# Mutational analysis of a minibinder against a Qingdaovirus macro domain-containing protein

The target is a macro domain-containing protein from Qingdaovirus.

Target sequence: MSIRIVKGDAITALLNGDIDYLVHQTNAVGGFGSGIAGQIRKRIPQAYQAYKDNYDFWINQGYDNIPLGNISTGGNVIHLHSQLNYGRSGKRYTNYGAMANGFNYLPEVLYDMDESPEDIVIGLPYLMGCGLGGGDWNIVYELIEQCLAPNVKEVIIYQL

Starting minibinder sequence: KENIIELNLSPETAKKLLKDEDFRKNTYLLDYELVKDENGKPVLRITIRKAKPEDRKESKKKYDEALKEVEEYLK

Computed backbone of the complex, before any changes:
């Protein structure tokens, strides 16, 4: 396994085949409009549709939100539901426990998609969960390094 | 042994995570050990799993104990 940080656009990298899947943090309450999510919605609309379908599924099961730490997928985009709400208040929305649980769950999701995780290259955005989500990148990076990277072929972090 | 997560945290990250309410509520601390890595740097090794509803009281107790030990080390 390895981790490297490169300059570039993670969505472009996914569309160019430089990575197999793009992981990003999403809220659990149906929003998909800010940060990289907004760009994913524009450029890979089926990824957004998969998020919406998964949200609707959980609501129809009687939940108030997607259970934190769960994952949904579409268009080779992986939605890590590691924050409950979202906002511009400056408070932290990123849930580190949900992130750790989600990263640990990801190999099972990949197996269910008939992937071999050890052959999979994951891309994700630099400062994932750290902008409006308010996370501490040092913490997020340690979680990536120890909960995600050991289970896949490579993690590439894209810094614009 | 499903959902077992092993983390080797820097002391600075450990202090922040062990007192973080979202982390503590979503995980259950199975074990912890303050050790040194191959370069002699201090590392908090923890073993956690996804939290269950029945864990709440015991989880708080375990995290409070671990946090206390890390805070004493960093003094």
């Amino acid at each position: 396994m390895s981790i490297r940080i490169v300059k570039g656009d993670a969505i472009t990298a996914l569309l160019n085949g430089d990575i197999d899947y793009l992981v990003h943090q999403t809220n659990a309450v149906g929003g998909f409009g800010s940060g990289i999510a907004g760009q994913i919605r524009k450029r890979i609309p089926q990824a957004y549709q998969a998020y919406k379908d998964n949200y609707d599924f959980w609501i129809n099961q009687g939940y108030d939100n997607i259970p934190l730490g769960n994952i949904s997928t579409g268009g080779n985009v992986i939605h890590l539901h590691s924050q409950l709400n979202y906002g511009r208040s400056g408070k932290r929305y990123t849930n580190y426990g949900a992130m750790a649980n989600g990263f640990n769950y990801l190999p099972e999701v990949l197996y269910d998609m008939d992937e071999s995780p050890e052959d999979i290259v994951i891309g994700l955005p630099y400062l994932m969960g750290c902008g409006l989500g308010g996370g501490d990148w040092n913490i997020v990076y340690e979680l990536i390094e120890q909960c995600l990277a050991p289970n896949v072929k490579e993690v590439i972090i894209y810094q614009l | 042994k499903e959902n077992i997560i092993e983390l080797n945290l820097s002391p600075e990250t450990a202090k922040k995570l062990l007192k973080d309410e979202d982390f503590r509520k979503n995980t259950y601390l199975l074990d912890y050990e303050l050790v040194k890595d191959e370069n002699g740097k201090p590392v908090l090794r923890i073993t956690i799993r996804k939290a269950k509803p029945e864990d709440r009281k015991e989880s708080k107790k375990k995290y409070d104990e671990a946090l206390k030990e890390v805070e004493e080390y960093l003094k």

All structures and effects on binding described here come from computation rather than measurement.

1. The mutation I5L, in the first strand of the binder, is predicted to be advantageous relative to the starting design. Ile5 rests against target Ala100 and Asn104, whereas Leu5 keeps Asn104 and reaches target Cys147 in place of Ala100. Nearby, binder Asn3 gains a backbone hydrogen bond to target Asn104. Leucine branches one carbon farther from the backbone than isoleucine, which may let the strand settle more comfortably against the target helices. This variant becomes the current lead.

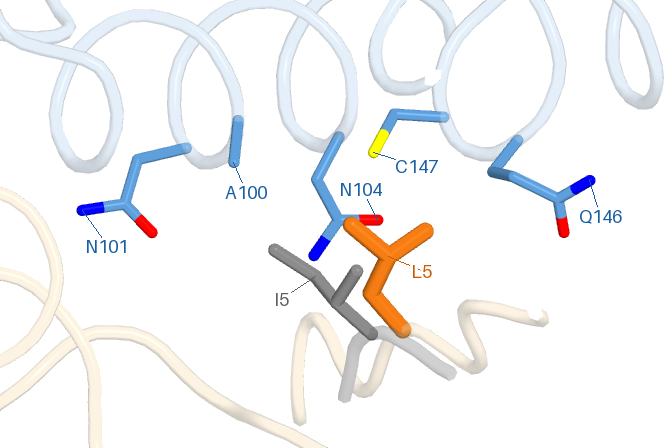
The I5L site, with the old side chain in gray, the new one in orange and target residues, including Ala100, Asn104 and Cys147, in blue. Only one of the repeated predictions is pictured each time, with dashes for its possible hydrogen bonds; the text counts only contacts that most of the models share.

2. L5V, at the same position, is far inferior to the current lead by the score. The shorter Val5 still meets target Asn104 but no longer reaches Cys147. Binder Asn3 loses its backbone hydrogen bond to target Asn104, and binder Ser10 loses its hydrogen bonds to target Glu142. A new hydrogen bond from binder Asn26 to target Asn95 does not compensate. Valine, like isoleucine, branches at the beta carbon, and that shape may seat the strand poorly.

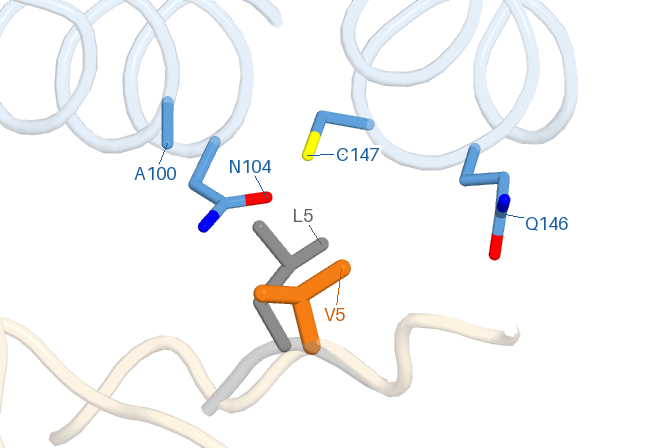
L5V beside target Ala100, Asn104, Gln146 and Cys147.

3. D20N, in the loop between the first two binder helices, is predicted to be strongly damaging. Asp20 forms a salt bridge with target Arg92, while the neutral Asn20 lies against target Tyr96 instead. Binder Asn26 also picks up a hydrogen bond to target Asn95. Because aspartate and asparagine are nearly the same size, loss of the charge pairing is the likeliest explanation.

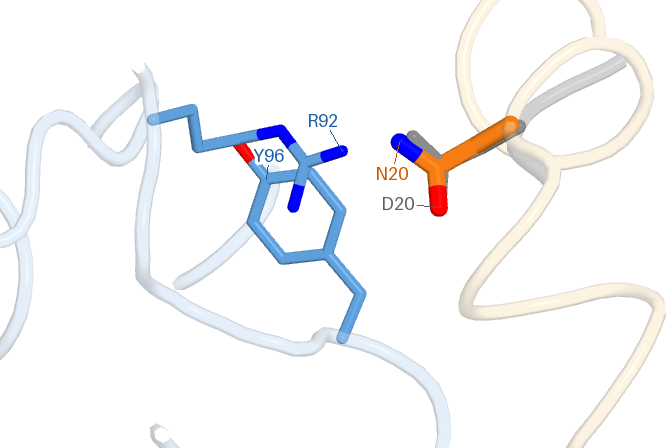
D20N with target Arg92 and Tyr96.

4. The N3D variant, altered in the loop near the binder's amino terminus, is inferior by the score. Asn3 and Asp3 make the same backbone hydrogen bond to target Asn104, so the contacts do not explain the decline. One possibility is that the added negative charge is unwelcome near target Glu108.

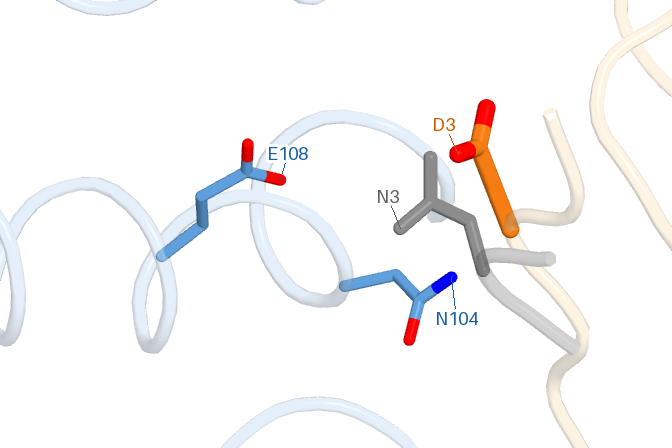
N3D with target Asn104 and Glu108.

5. Together, T27V and Y28F in the second binder strand are predicted to be advantageous. Thr27 only grazes target Gly97 and Asn101, whereas Val27 sits against Gly97. Replacing a hydroxyl with a methyl group plausibly suits the surface left open by a glycine. Neither Tyr28 nor Phe28 has a lasting contact with the target, and elsewhere binder Asn3 gains a hydrogen bond to target Glu108. The effects of the two mutations cannot be separated, and both join Leu5 in the current lead.

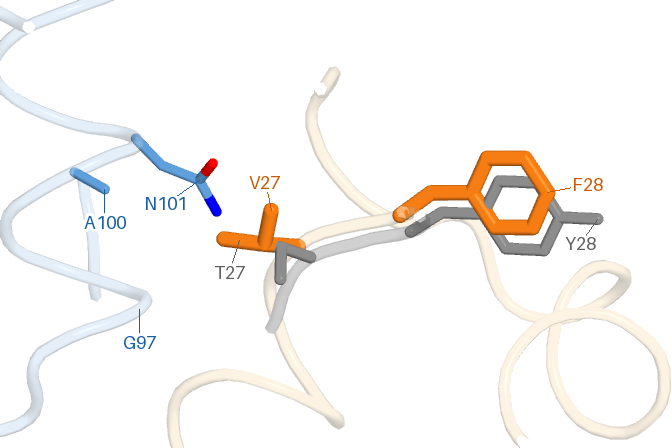
T27V and Y28F, shown with target Gly97, Ala100 and Asn101.

6. Combining L17W in the first binder helix with D22A in the second is predicted to be severely damaging. In the current lead, Leu17 lies against target Tyr96 and Ile139, while Asp22 forms a salt bridge with target Arg92 and touches Asn95. The variant cannot be placed reliably on the target, so its contacts are unknown. Tryptophan may be too large for the hydrophobic patch, and alanine cannot pair with arginine; either or both could be responsible.

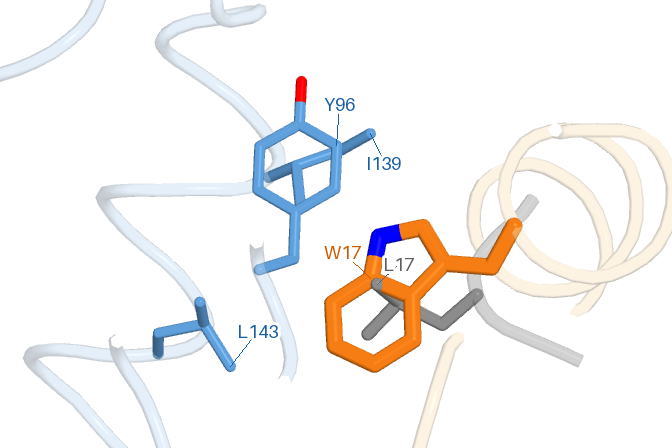
L17W with target Tyr96, Ile139 and Leu143.

7. The variant carrying T13E and D22S is far inferior by the score. Thr13, in the first binder helix, contacts target Ile139 and Glu142 and forms a hydrogen bond with the latter. No dependable bound arrangement emerges for the variant. A glutamate at position 13 would probably face a like charge in target Glu142, and a serine at position 22 would forfeit the salt bridge to target Arg92, but the share of each is unresolved.

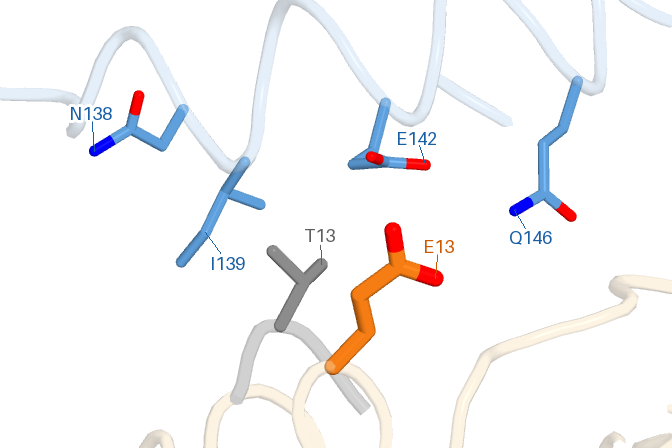
T13E with target Asn138, Ile139, Glu142 and Gln146.

8. N8S with N26W is predicted to be highly damaging. In the first binder strand, Ser8 preserves the backbone hydrogen bond that Asn8 makes to target Gln146. In the second helix, Asn26 touches target Gly97 and makes a backbone hydrogen bond to Asn101; Trp26 gives up that bond and spreads over target Leu68, Gly69, Asn95, Gly97, Ala98 and Asn101. Meanwhile, binder Asn3 loses its hydrogen bonds to target Asn104 and Glu108, and binder Leu5 leaves target Cys147. The large ring may gain local contact by displacing the first strand, although N8S could also contribute.

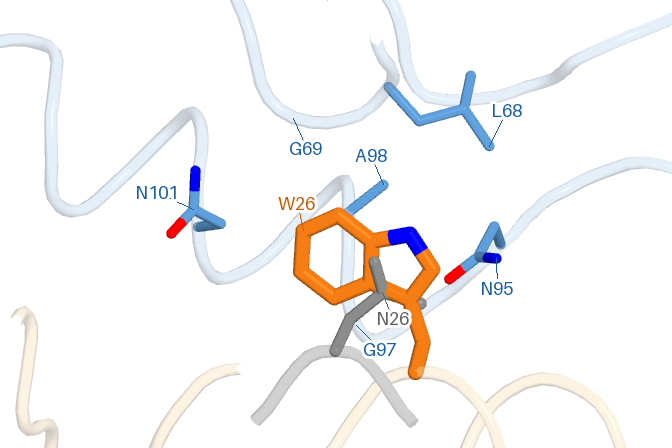
N26W among target Leu68, Gly69, Asn95, Gly97, Ala98 and Asn101.

9. The pair L5S and P11L is superior by the score. Ser5 exchanges the contacts of leucine with target Asn104 and Cys147 for a hydrogen bond to Asn104, suggesting that a small polar side chain can serve opposite this amide. Binder Asn3 now rests against target Asn104 without its backbone hydrogen bond. Position 11, at the start of the first binder helix, has no persistent target contact as either proline or leucine, so any effect there is probably indirect. Neither mutation can be credited alone, and both pass into the current lead.

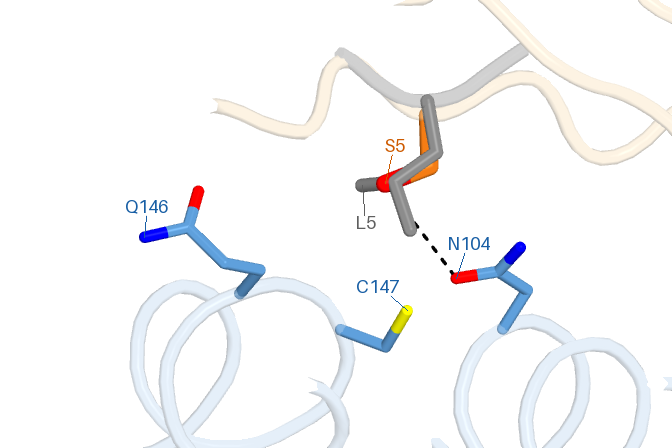
L5S beside target Asn104, Gln146 and Cys147.

10. Introducing D20E and K50Y gives a variant that is far inferior by the score. Glu20 retains the salt bridge to target Arg92 and adds contact with Tyr96. In the third binder strand, Lys50 touches target Asn101, whereas Tyr50 covers Ala100, Asn101 and Asn104. However, binder Asn3 parts from target Asn104, and binder Val27 from target Gly97. The larger side chains may crowd out their neighbours, though the contacts do not show which mutation costs more.

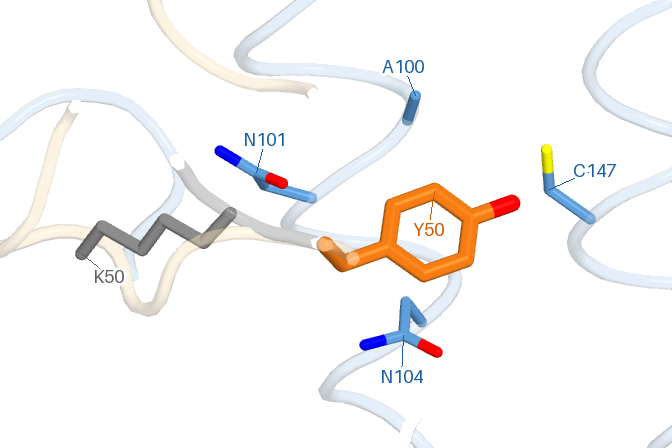
K50Y with target Ala100, Asn101, Asn104 and Cys147.

11. I48V, in the third binder strand, is predicted to be tolerated, with essentially no change. Ile48 only brushes target Ala100 and Asn104, and Val48 stays in faint contact with Asn104. Binder Asn3 loses its contact with target Asn104 at no evident cost. Position 48 seems too peripheral for one methyl group to matter, and the current lead keeps isoleucine.

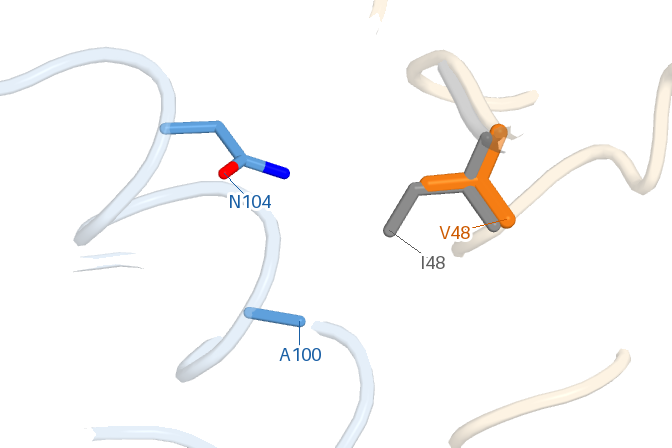
I48V near target Ala100 and Asn104.

12. The L7K variant is about level with the current lead by the score. Leu7, in the first binder strand, lies against target Gln146 and Cys147. Lys7 keeps both contacts, presumably through its aliphatic stem, and adds hydrogen bonds to target Asn104 and the backbone of Gln146. At the same time, target Asn104 loses its hydrogen bond with binder Ser5 and its contact with binder Asn3. Gains and losses appear to cancel, and the mutation is not carried forward.

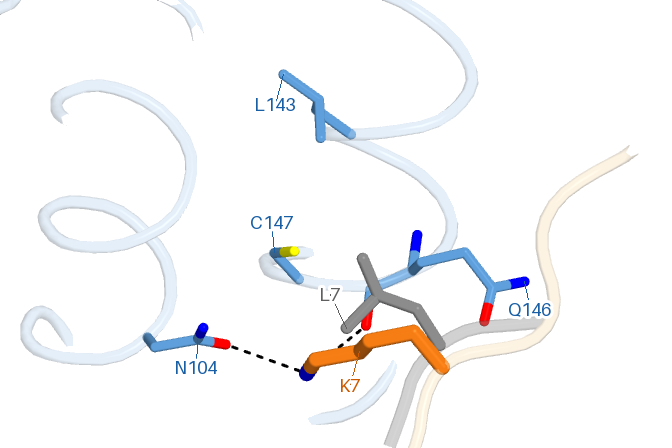
L7K with target Asn104, Leu143, Gln146 and Cys147.

13. E6I, also in the first binder strand, is predicted to be tolerated without benefit. Glu6 and Ile6 each make only glancing contact with target Gln146, and the rest of the interface is unchanged. Indifference to replacing a charged side chain with a hydrophobic one fits a position that contributes little to the interface. Glu6 is retained.

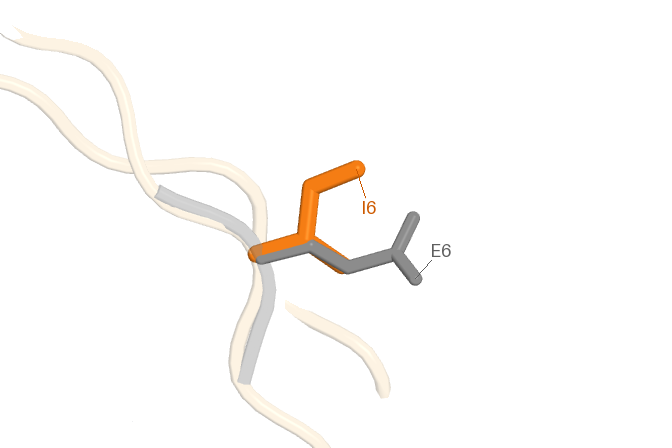
The E6I site, with no target residue near enough to be drawn.

14. L7V combined with L17M is inferior by the score. Val7 keeps target Gln146 but loses Cys147, while Met17 contacts target Tyr96 and Ile139 just as leucine does. Binder Asn3 regains its backbone hydrogen bond to target Asn104, but binder Ser5 loses its bond to that residue, and binder Thr13 separates from target Ile139. The decline could reflect the shorter reach of valine, a shift of the first helix around methionine, or both.

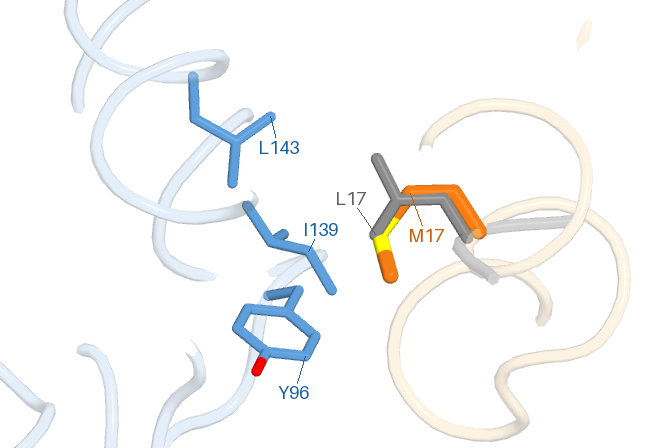
L17M with target Tyr96, Ile139 and Leu143.

15. The double mutation L7H and F23E is predicted to be strongly damaging. In the current lead, Leu7 contacts target Gln146 and Cys147, and Phe23, in the second binder helix, rests against target Tyr96. The position of the variant on the target is too uncertain for new contacts to be assigned. Putting a carboxylate in place of an aromatic ring at a hydrophobic contact is a plausible cause, but the histidine is not tested separately.

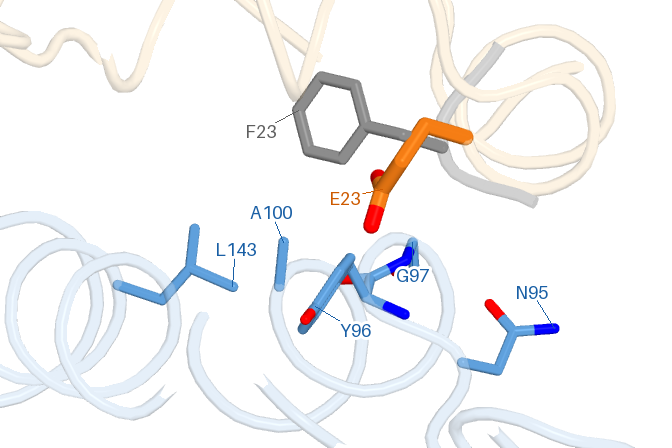
F23E, with the variant superimposed on the earlier design's pose, near target Asn95, Tyr96, Gly97, Ala100 and Leu143.

16. With V27H and K50H, the binder is far inferior by the score. Val27 originally touches target Gly97, and Lys50 touches target Asn101. The histidines preserve those contacts, and both form hydrogen bonds to Asn101. In exchange, binder Asn26 loses its backbone hydrogen bond to that same target residue, and binder Asn3 and Thr13 lose contact with target Asn104 and Ile139, respectively. The two rings may compete with an existing bond and shift the binder as a whole.

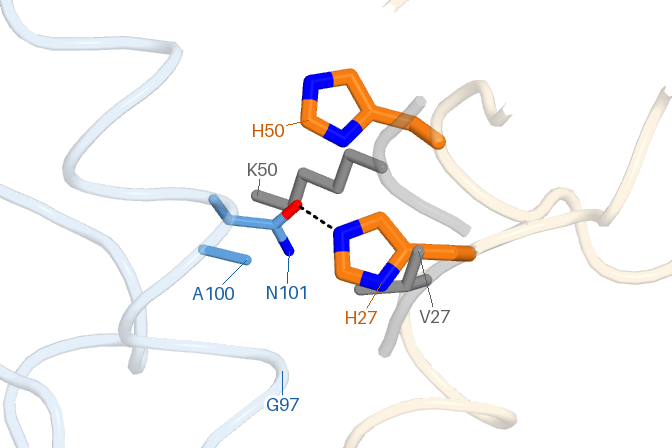
V27H and K50H with target Gly97, Ala100 and Asn101.

17. L9K, at the end of the first binder strand, is predicted to be severely damaging. Leu9 lies at the fringe of target Glu142 and Gln146, whereas Lys9 presses against Glu142 and forms a salt bridge with it. That glutamate in turn loses its backbone hydrogen bond with binder Ser10 and its hydrogen bond with binder Thr13. The lysine seems to divert an already well-paired target residue from more valuable interactions.

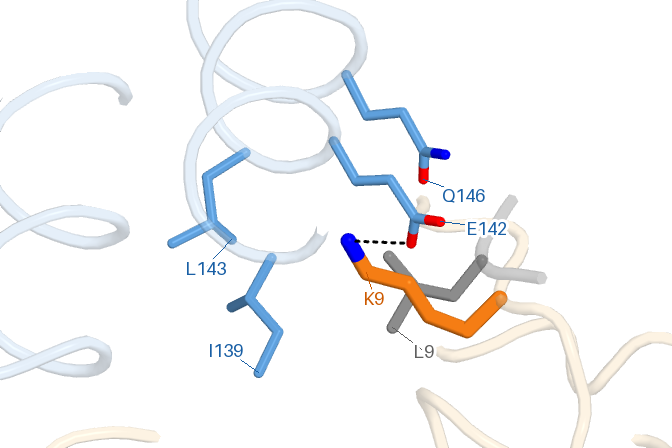
L9K with target Ile139, Glu142, Leu143 and Gln146.

18. At the same position, L9M is predicted to be tolerated, leaving the outcome about unchanged. Met9 makes fuller contact with target Glu142 and Gln146 than leucine does, and the surrounding hydrogen bonds survive. This supports the inference that the penalty for lysine arises from its charge disturbing those bonds. The added contact brings no clear gain, so Leu9 stays.

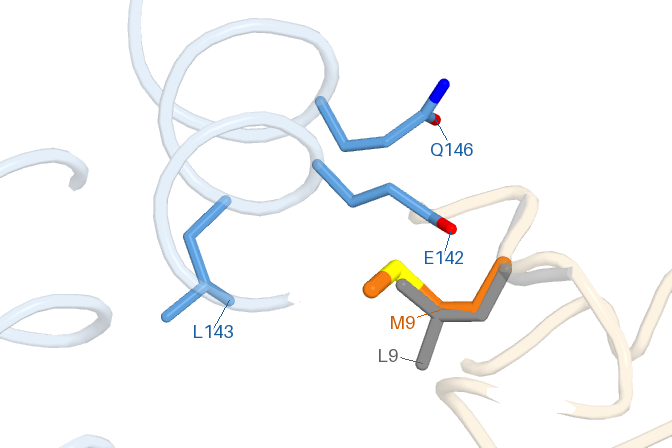
L9M with target Glu142, Leu143 and Gln146.

19. S5T together with L17F is far inferior by the score. Thr5 touches target Asn104 but lacks the hydrogen bond made by serine. Phe17 keeps target Tyr96 and Ile139 and extends to Leu143, while binder Thr13 loses contact with target Ile139. The result fits both a cost of beta branching at position 5 and crowding by a ring at position 17, and it does not distinguish between them.

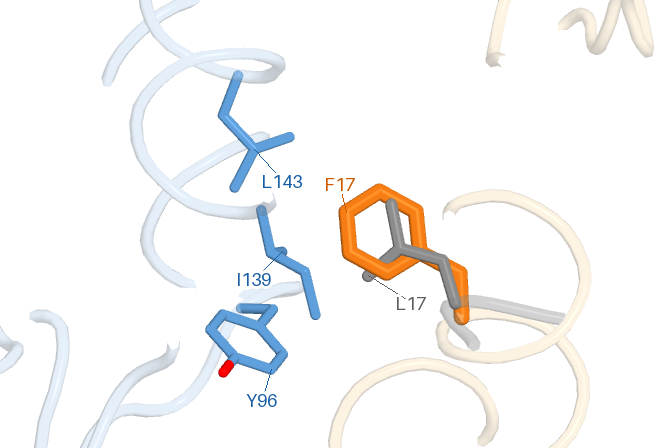
L17F with target Tyr96, Ile139 and Leu143.

The best design overall is variant 9, which differs from the start by I5S, P11L, T27V and Y28F. It is far superior to the starting design by the score, and its interface is predicted with confidence.

Final sequence: KENISELNLSLETAKKLLKDEDFRKNVFLLDYELVKDENGKPVLRITIRKAKPEDRKESKKKYDEALKEVEEYLK

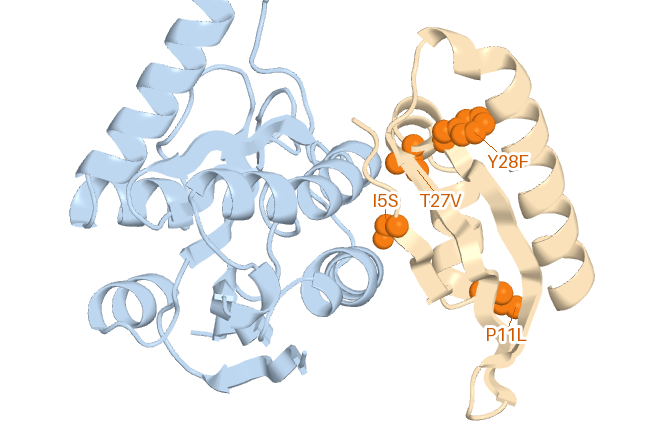
The whole final complex, with the target in pale blue, the binder in pale orange and the side chains that differ from the start as orange spheres.

The predictions favor a binder that covers target Tyr96 and Ile139 with hydrophobic side chains, here Leu17 and Phe23, and flanks them with complementary charges. Binder Asp20 and Asp22 pair with target Arg92, and binder Lys16 with target Asp136; the evidence is most direct for a negative charge at position 20. Every variant that alters binder position 17, 22 or 23 is inferior, although each carries two mutations. The predictions also favor preserving the hydrogen bonds from binder Ser10 and Thr13 to target Glu142 and from binder Asn26 to target Asn101. The backbone of binder Asn8 further ties the first strand to target Gln146.

Opposite target Asn104, the preferred designs have asparagine rather than aspartate at binder position 3, and either leucine or, together with Leu11, serine at position 5. Leucine and lysine both serve at binder position 7, where each reaches target Cys147, and a compact Val27, introduced with Phe28, covers target Gly97. Binder positions 6, 9 and 48 accept isoleucine, methionine and valine, respectively, without gain. The predictions argue against beta branching at binder position 5, lysine at position 9 and, on the evidence of paired mutations, rings at positions 17, 26, 27 and 50. Added contacts bring no predicted advantage in the variants where bulky or charged side chains displace existing ones.